Biochemist: A phenylalanine stands out among the loops of this site, on a blue (type 1) copper domain-containing protein from Halobacteria. The binder is a 64-residue minibinder.

Target: MSSDTHSRRSVLRQSGIGVAGGMSVLAGCLGGLSGSSGPTVTMTGDLRFDPAEVTIESGETVTWENESGAPHTASAYEESLPEDAAYFASGGYESEQAVRQSTSARGFLERGDTYQYTFEVTGTYRYFCLPHEENGMIGAIVVE

Starting binder: SLIDEALRFVEEAMEEVKNEADYNYLRILYLALFRLKQAGVDEDSVRDWIEKVRERVREIRASQ

Predicted structure:
């Protein structure tokens, strides 16, 4: 149902229209096909989520894409989550504490990487980029 | 902080470099700095190393 997707390979996955033999070049569009596509949030070299706030309907999938050379993450503020909402973070961490205690690069999106999450529970989800929180790299997803 | 400043310095270089080898080297330096930050290392104990990192990054940027 709800899903975290973090991988460079998600960019290449495909069964696209008319895919057939060869398969040497897949221009895949295998996104969250729960019947909803959602917005893309760009992670920028100015150390921002753009747009900083997006509004979606329940069941929509947000895609974060890093177009900059700087590594970025997207991790929820756990205390501000809607009641009953699952935690989300690039890298699949299950809590804010796990995100903040990690010394791993697991959650990092490099240039061209994407992370996707499908939001089911209504409410406002505030989130941050771990290395750039002090730079004000903070965003919000409003799920209606 | 000294580590935060170094992280941003490396990030600026990562934006500028054009070849994969330089980018990958900068990524290694970035990850090393990030690990020191997350571990809460005393910055004075690593100051000399951080200055060498900054010098190396400057050399890479100048070679672009």
């Amino acid at each position: 149902m709800s899903s975290d997707t973090h991988s460079r390979r998600s960019v290449l996955r495909q069964s696209g229209i008319g895919v057939a033999g060869g398969m040497s070049v897949l221009a895949g569009c295998l996104g969250g096909l729960s019947g909803s596509s959602g917005p893309t949030v760009t992670m920028t070299g100015d150390l921002r989520f753009d747009p900083a706030e997006v509004t979606i309907e329940s069941g929509e999938t947000v895609t974060w894409e890093n177009e900059s050379g700087a590594p970025h993450t997207a991790s929820a503020y756990e205390e501000s989550l809607p009641e009953d909402a699952a935690y989300f973070a690039s890298g699949g961490y299950e809590s804010e504490q796990a995100v903040r205690q990690s010394t791993s690069a697991r959650g990092f999106l490099e240039r061209g990487d994407t992370y996707q999450y499908t939001f089911e529970v209504t409410g406002t989800y505030r989130y941050f980029c771990l290395p750039h929180e002090e730079n004000g790299m903070i965003g919000a997803i409003v799920v209606e | 902080s000294l580590i935060d400043e170094a992280l941003r310095f490396v990030e600026e270089a990562m934006e500028e470099v054009k070849n994969e080898a330089d980018y990958n080297y900068l990524r290694i330096l970035y990850l090393a700095l990030f690990r020191l930050k997350q571990a809460g290392v005393d910055e004075d104990s690593v100051r000399d190393w951080i200055e060498k990192v900054r010098e190396r990054v400057r050399e890479i940027r100048a070679s672009q």

Structural biologist: Every structure and outcome here is computed, not measured. The binder's first helix lies along target S68 to P71 and H132, and its second crosses that phenylalanine, F108. We compare each design with the reference, the best so far.

Biochemist: Is L31->D, in the second helix, predicted to hurt or help binding?

Structural biologist: It is predicted to hurt badly. Leucine rests against target A105 and F108, while aspartate yields no reliable pose. A charge probably suits that nonpolar patch poorly, especially near the target's acidic E110.

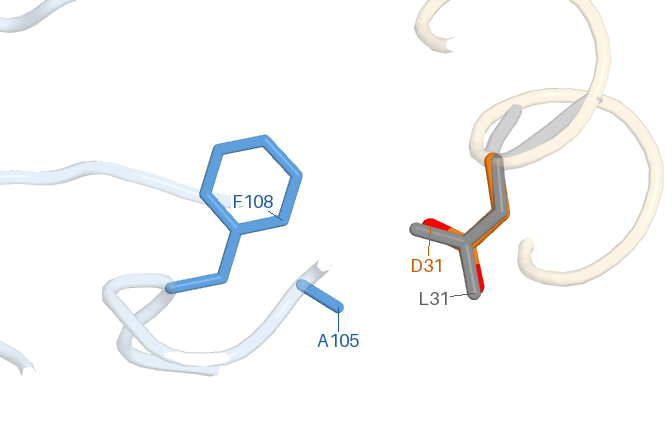
L31->D, overlaid on the earlier pose, by target A105 and F108, with the old side chain gray, the new orange and target residues blue. Dashes in these pictures mark polar contacts in a single prediction; only those that persist from model to model count as bonds in the text.

Biochemist: Which way does predicted affinity move with Q38->R?

Structural biologist: Downward, in the prediction. Glutamine hydrogen-bonds to the target backbone at R100 and S102. Arginine still touches T103 but keeps only the R100 bond, so the shorter amide seems the better fit.

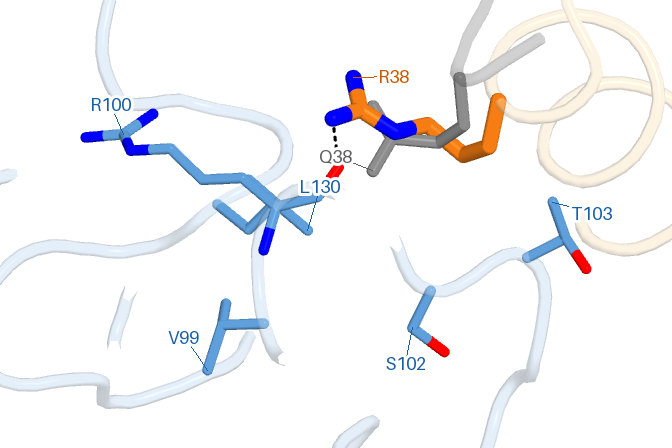
Q38->R by target R100, S102 and T103.

Biochemist: How would you characterise R8->N, in the first helix?

Structural biologist: Strongly unfavourable for modelled binding, with no trustworthy pose. Arginine only grazes target N135, so contacts don't explain this. Asparagine's weak helix preference might.

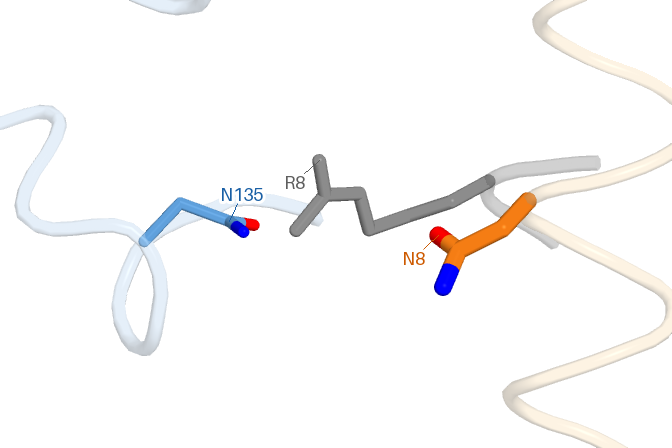
R8->N by target N135.

Biochemist: How does L31->H alter recognition?

Structural biologist: Predicted recognition improves greatly, and this becomes the reference. Histidine keeps leucine's contacts with target A105 and F108 and adds a hydrogen bond to E110, apparently serving both the nonpolar patch and its acidic edge. Binder R27 loses its salt bridge to E110, while binder M14 and Y23 gain hydrogen bonds with target R111.

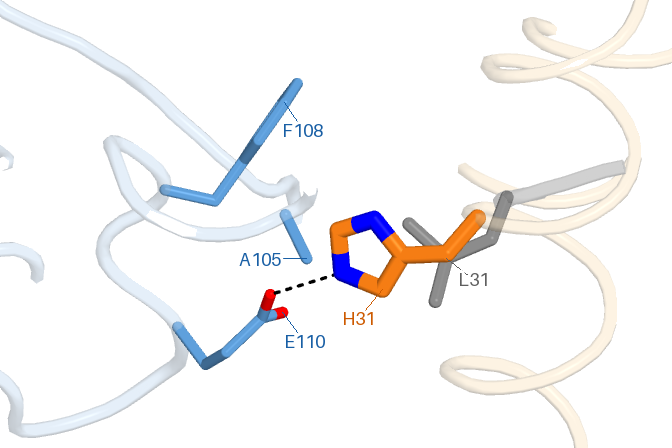
L31->H by target A105, F108 and E110.

Biochemist: Where does M14->L land relative to the reference?

Structural biologist: On par in the prediction, so methionine stays. It touches target P71 and bonds through its backbone to R111, whereas leucine leans on G69. This first-helix position seems adaptable.

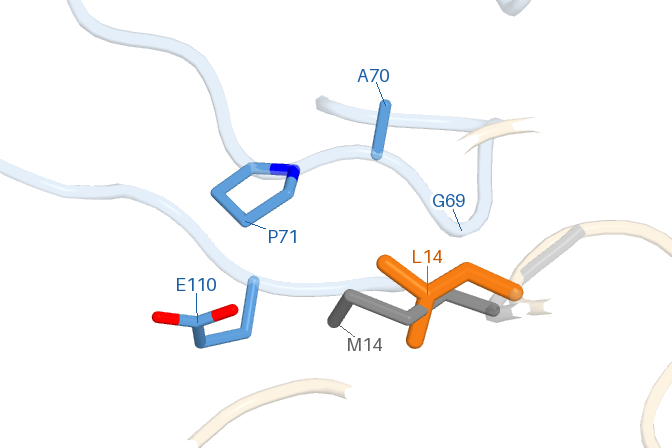
M14->L by target G69 and P71.

Biochemist: Is the F34->I design expected to bind less well or better than the reference?

Structural biologist: Much weaker binding is predicted. The second-helix phenylalanine spans target F108 and L130, but isoleucine reaches only F108, and binder Y23 and Q38 also lose contacts. The ring's reach probably matters.

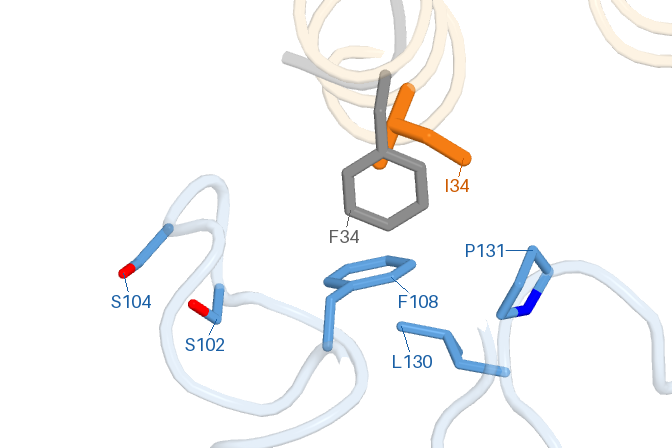
F34->I by target F108 and L130.

Biochemist: Does Y30->R, one turn earlier, hurt or help?

Structural biologist: It hurts severely in the model, leaving no dependable pose. Tyrosine lies against target P71 and F108, rings that likely suit an aromatic partner better than a flexible, charged chain.

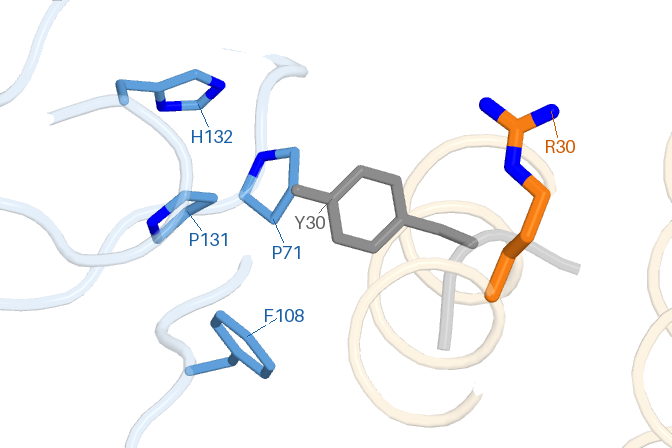
Y30->R by target P71 and F108.

Biochemist: Which way does computed affinity go with H31->I?

Structural biologist: Predicted affinity falls sharply. Isoleucine still contacts target A105 and F108 but cannot hydrogen-bond to E110. Binder R27 regains its salt bridge, and Y23 lets go of target R111. Nonpolar contact alone seems insufficient to match histidine.

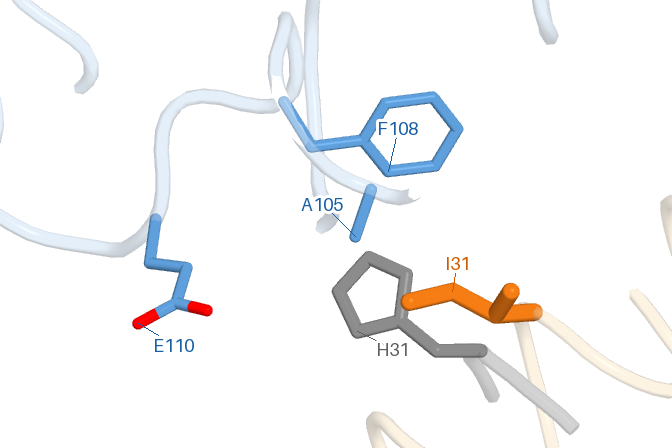
H31->I by target A105, F108 and E110.

Biochemist: And the effect of H31->N?

Structural biologist: Very unfavourable for computed binding. Histidine's packing and its bond to target E110 give way to an uncertain pose. Asparagine can donate hydrogen bonds, but may be too short and polar to cover F108.

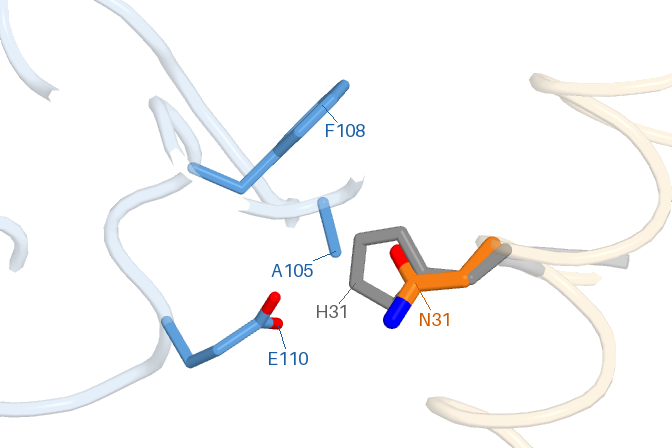
H31->N, overlaid on the earlier pose, by target A105, F108 and E110.

Biochemist: What does Y30->W do to recognition?

Structural biologist: It improves greatly in the prediction, and the new reference carries W30 with H31. Tryptophan retains target P71 and F108 and also reaches P131. The broader ring apparently outweighs lost contacts from binder E15 to G69, H31 to A105 and Q38 to R100.

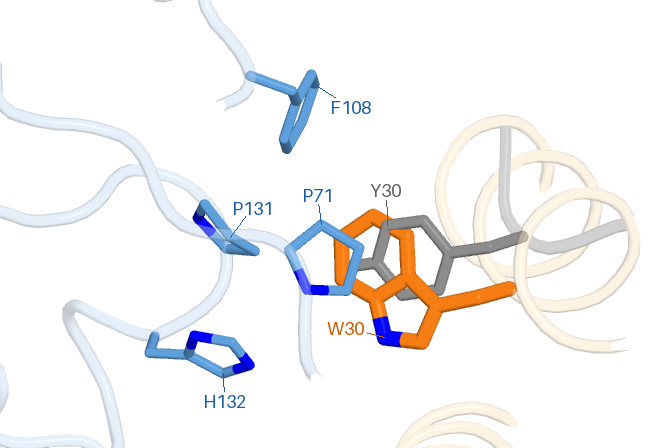
Y30->W by target P71, F108 and P131.

Biochemist: Where does E11->N, in the first helix, land?

Structural biologist: Level with the reference in predicted binding, so it is not kept. Glutamate touches target A70 and H132 and hydrogen-bonds to the latter. Asparagine keeps only A70, suggesting that bond is dispensable.

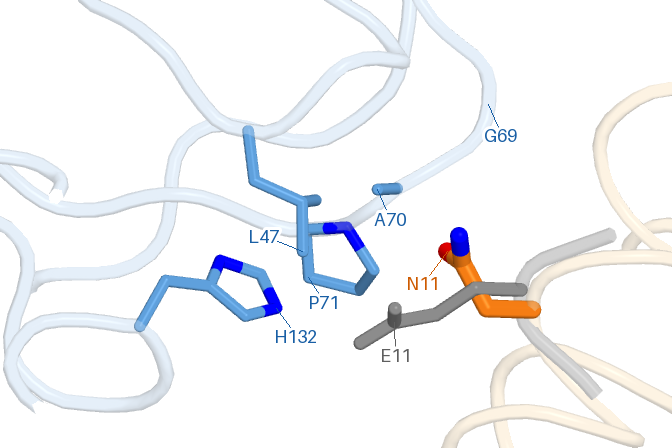
E11->N by target A70 and H132.

Biochemist: Would you expect R8->L to bind less well or better?

Structural biologist: Comparable binding is expected, and the reference stands. Arginine has no lasting contact here, and leucine merely brushes target L47 and N135. Both favor helices, which fits the tentative explanation for asparagine.

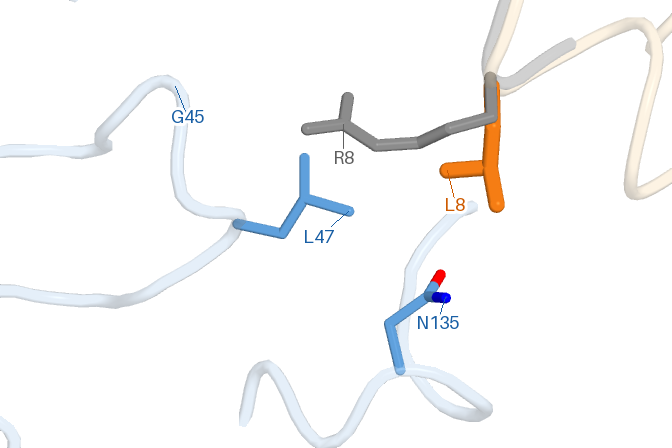
R8->L by target L47 and N135.

Biochemist: Does K37->S, in the second helix, hurt or help?

Structural biologist: Neither, in the model, so lysine stays. Its salt bridge to target E134 disappears, and serine replaces it with nothing. Surface salt bridges often contribute little because water competes for the charges.

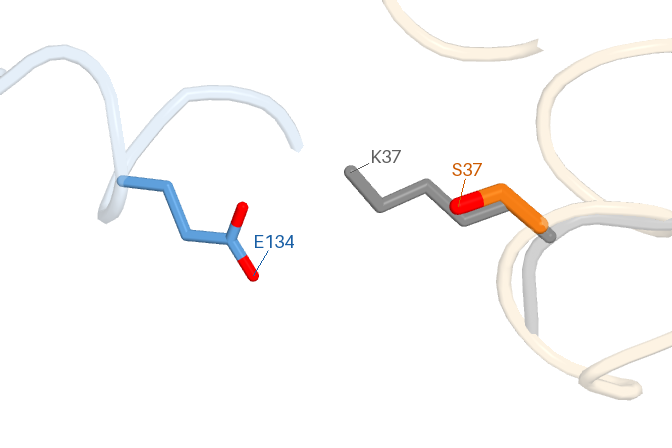
K37->S by target E134.

Biochemist: Which way does R27->Y, in the same helix, move modelled affinity?

Structural biologist: Downward, as computed. Tyrosine keeps arginine's contact with target E110 and adds P71, but binder H31 loses its E110 hydrogen bond and neighbouring contacts shift. That lost bond, or the missing positive charge, may be the cost.

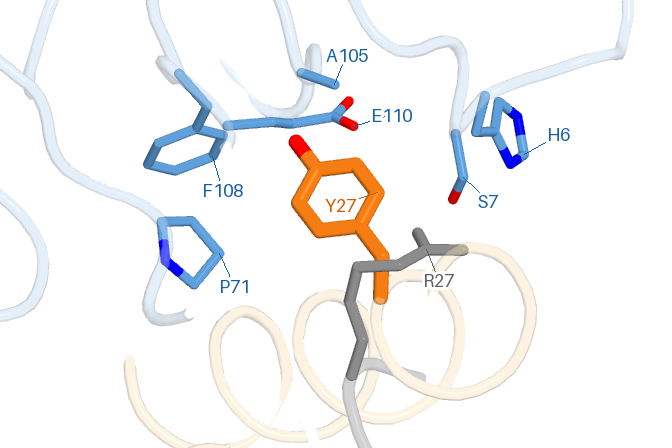
R27->Y by target P71 and E110.

Biochemist: How would you characterise E11->W?

Structural biologist: Predicted binding suffers heavily. Tryptophan keeps target A70 and trades H132 for L47. Asparagine gives up H132 harmlessly, so the ring's bulk or nonpolar character is the likelier problem.

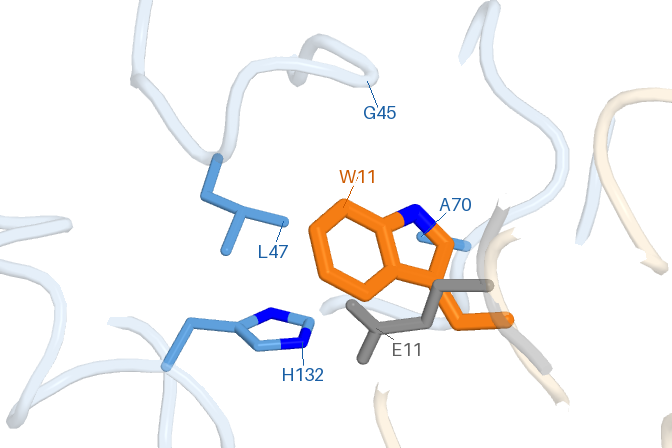
E11->W by target L47, A70 and H132.

Biochemist: How does K37->R alter recognition?

Structural biologist: Modelled recognition is essentially unchanged, as is the reference. The salt bridge to target E134 is exchanged for packing against P131 and a hydrogen bond to its backbone. As with serine, neither arrangement seems decisive.

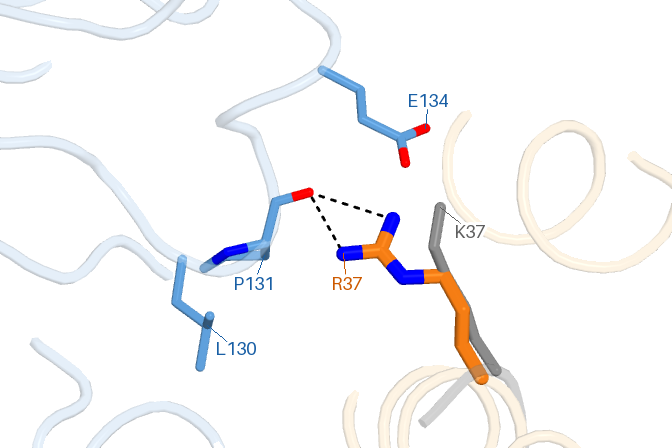
K37->R by target P131 and E134.

Biochemist: Where does M14->T land?

Structural biologist: About even in the prediction, so it is not adopted. Methionine now touches target G69 and P71. Threonine keeps G69 and bonds through its backbone to R111, while binder Y23 loses its G69 bond. The position again looks tolerant.

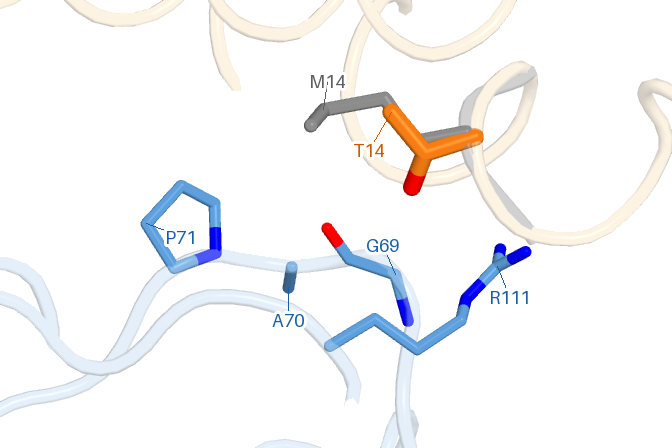
M14->T by target G69, P71 and R111.

Biochemist: With W30 present, is the H31->N design predicted to bind less well or better?

Structural biologist: Far weaker binding is predicted. Histidine touches target F108 and bonds to E110, while asparagine holds neither. Binder Y23 and R27 form a hydrogen bond and a salt bridge with E110, apparently without compensating.

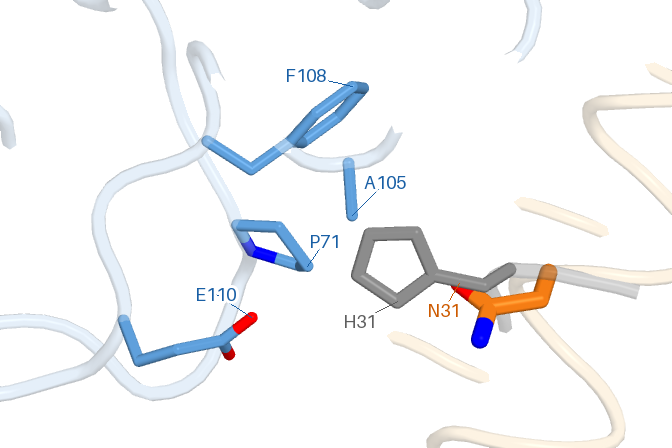
H31->N by target F108 and E110.

Biochemist: Does Y23->L, early in the second helix, hurt or help?

Structural biologist: Neither, by prediction, and tyrosine stays. It lies against target G69 and R111 and hydrogen-bonds to both backbones. Leucine loses all of that, while binder R27 regains its E110 salt bridge. Either that compensates or tyrosine's contacts are worth little.

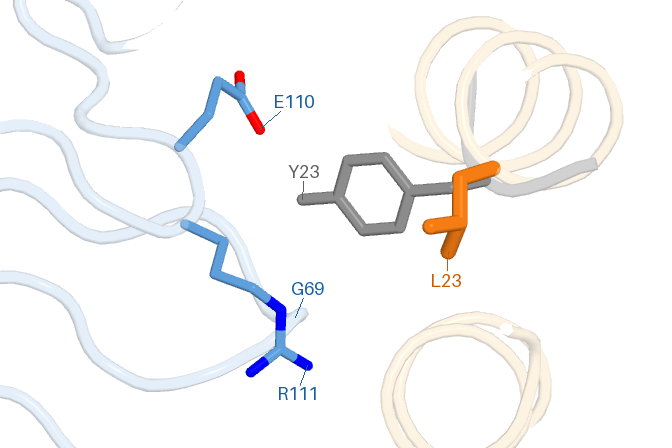
Y23->L by target G69 and R111.

Biochemist: Which design is best overall?

Structural biologist: The one carrying Y30->W/L31->H. It has a confidently modelled interface and is predicted to bind far better than the start.

Final binder: SLIDEALRFVEEAMEEVKNEADYNYLRILWHALFRLKQAGVDEDSVRDWIEKVRERVREIRASQ

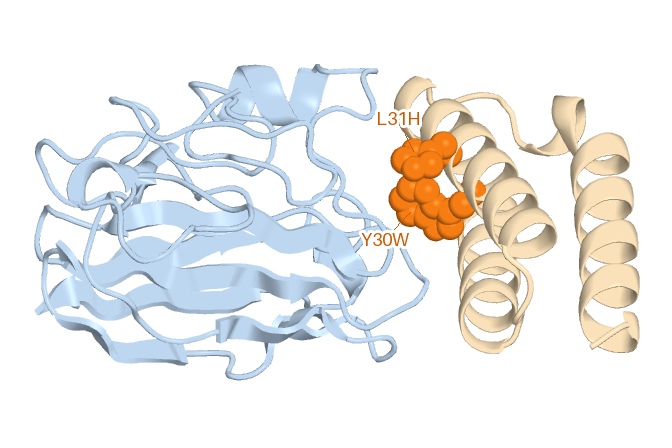
The final complex, with the target pale blue, the binder pale orange and the mutated side chains as orange spheres.

Biochemist: So what does this target want from a binder?

Structural biologist: The predictions favor three rings on the second helix, gathered around target F108. Tryptophan at 30 also covers P71 and P131, phenylalanine at 34 reaches L130 and P131, and histidine at 31 combines packing with a hydrogen bond to E110. In support, they prefer glutamine at 38 for the target backbone and arginine at 27 beside E110. Binder positions 14, 23 and 37 accept the alternatives tried, and 11 accepts a small polar residue.

They disfavor aspartate, asparagine or aliphatic side chains at 31, arginine at 30 or 38, isoleucine at 34, tyrosine at 27, tryptophan at 11 and asparagine at 8.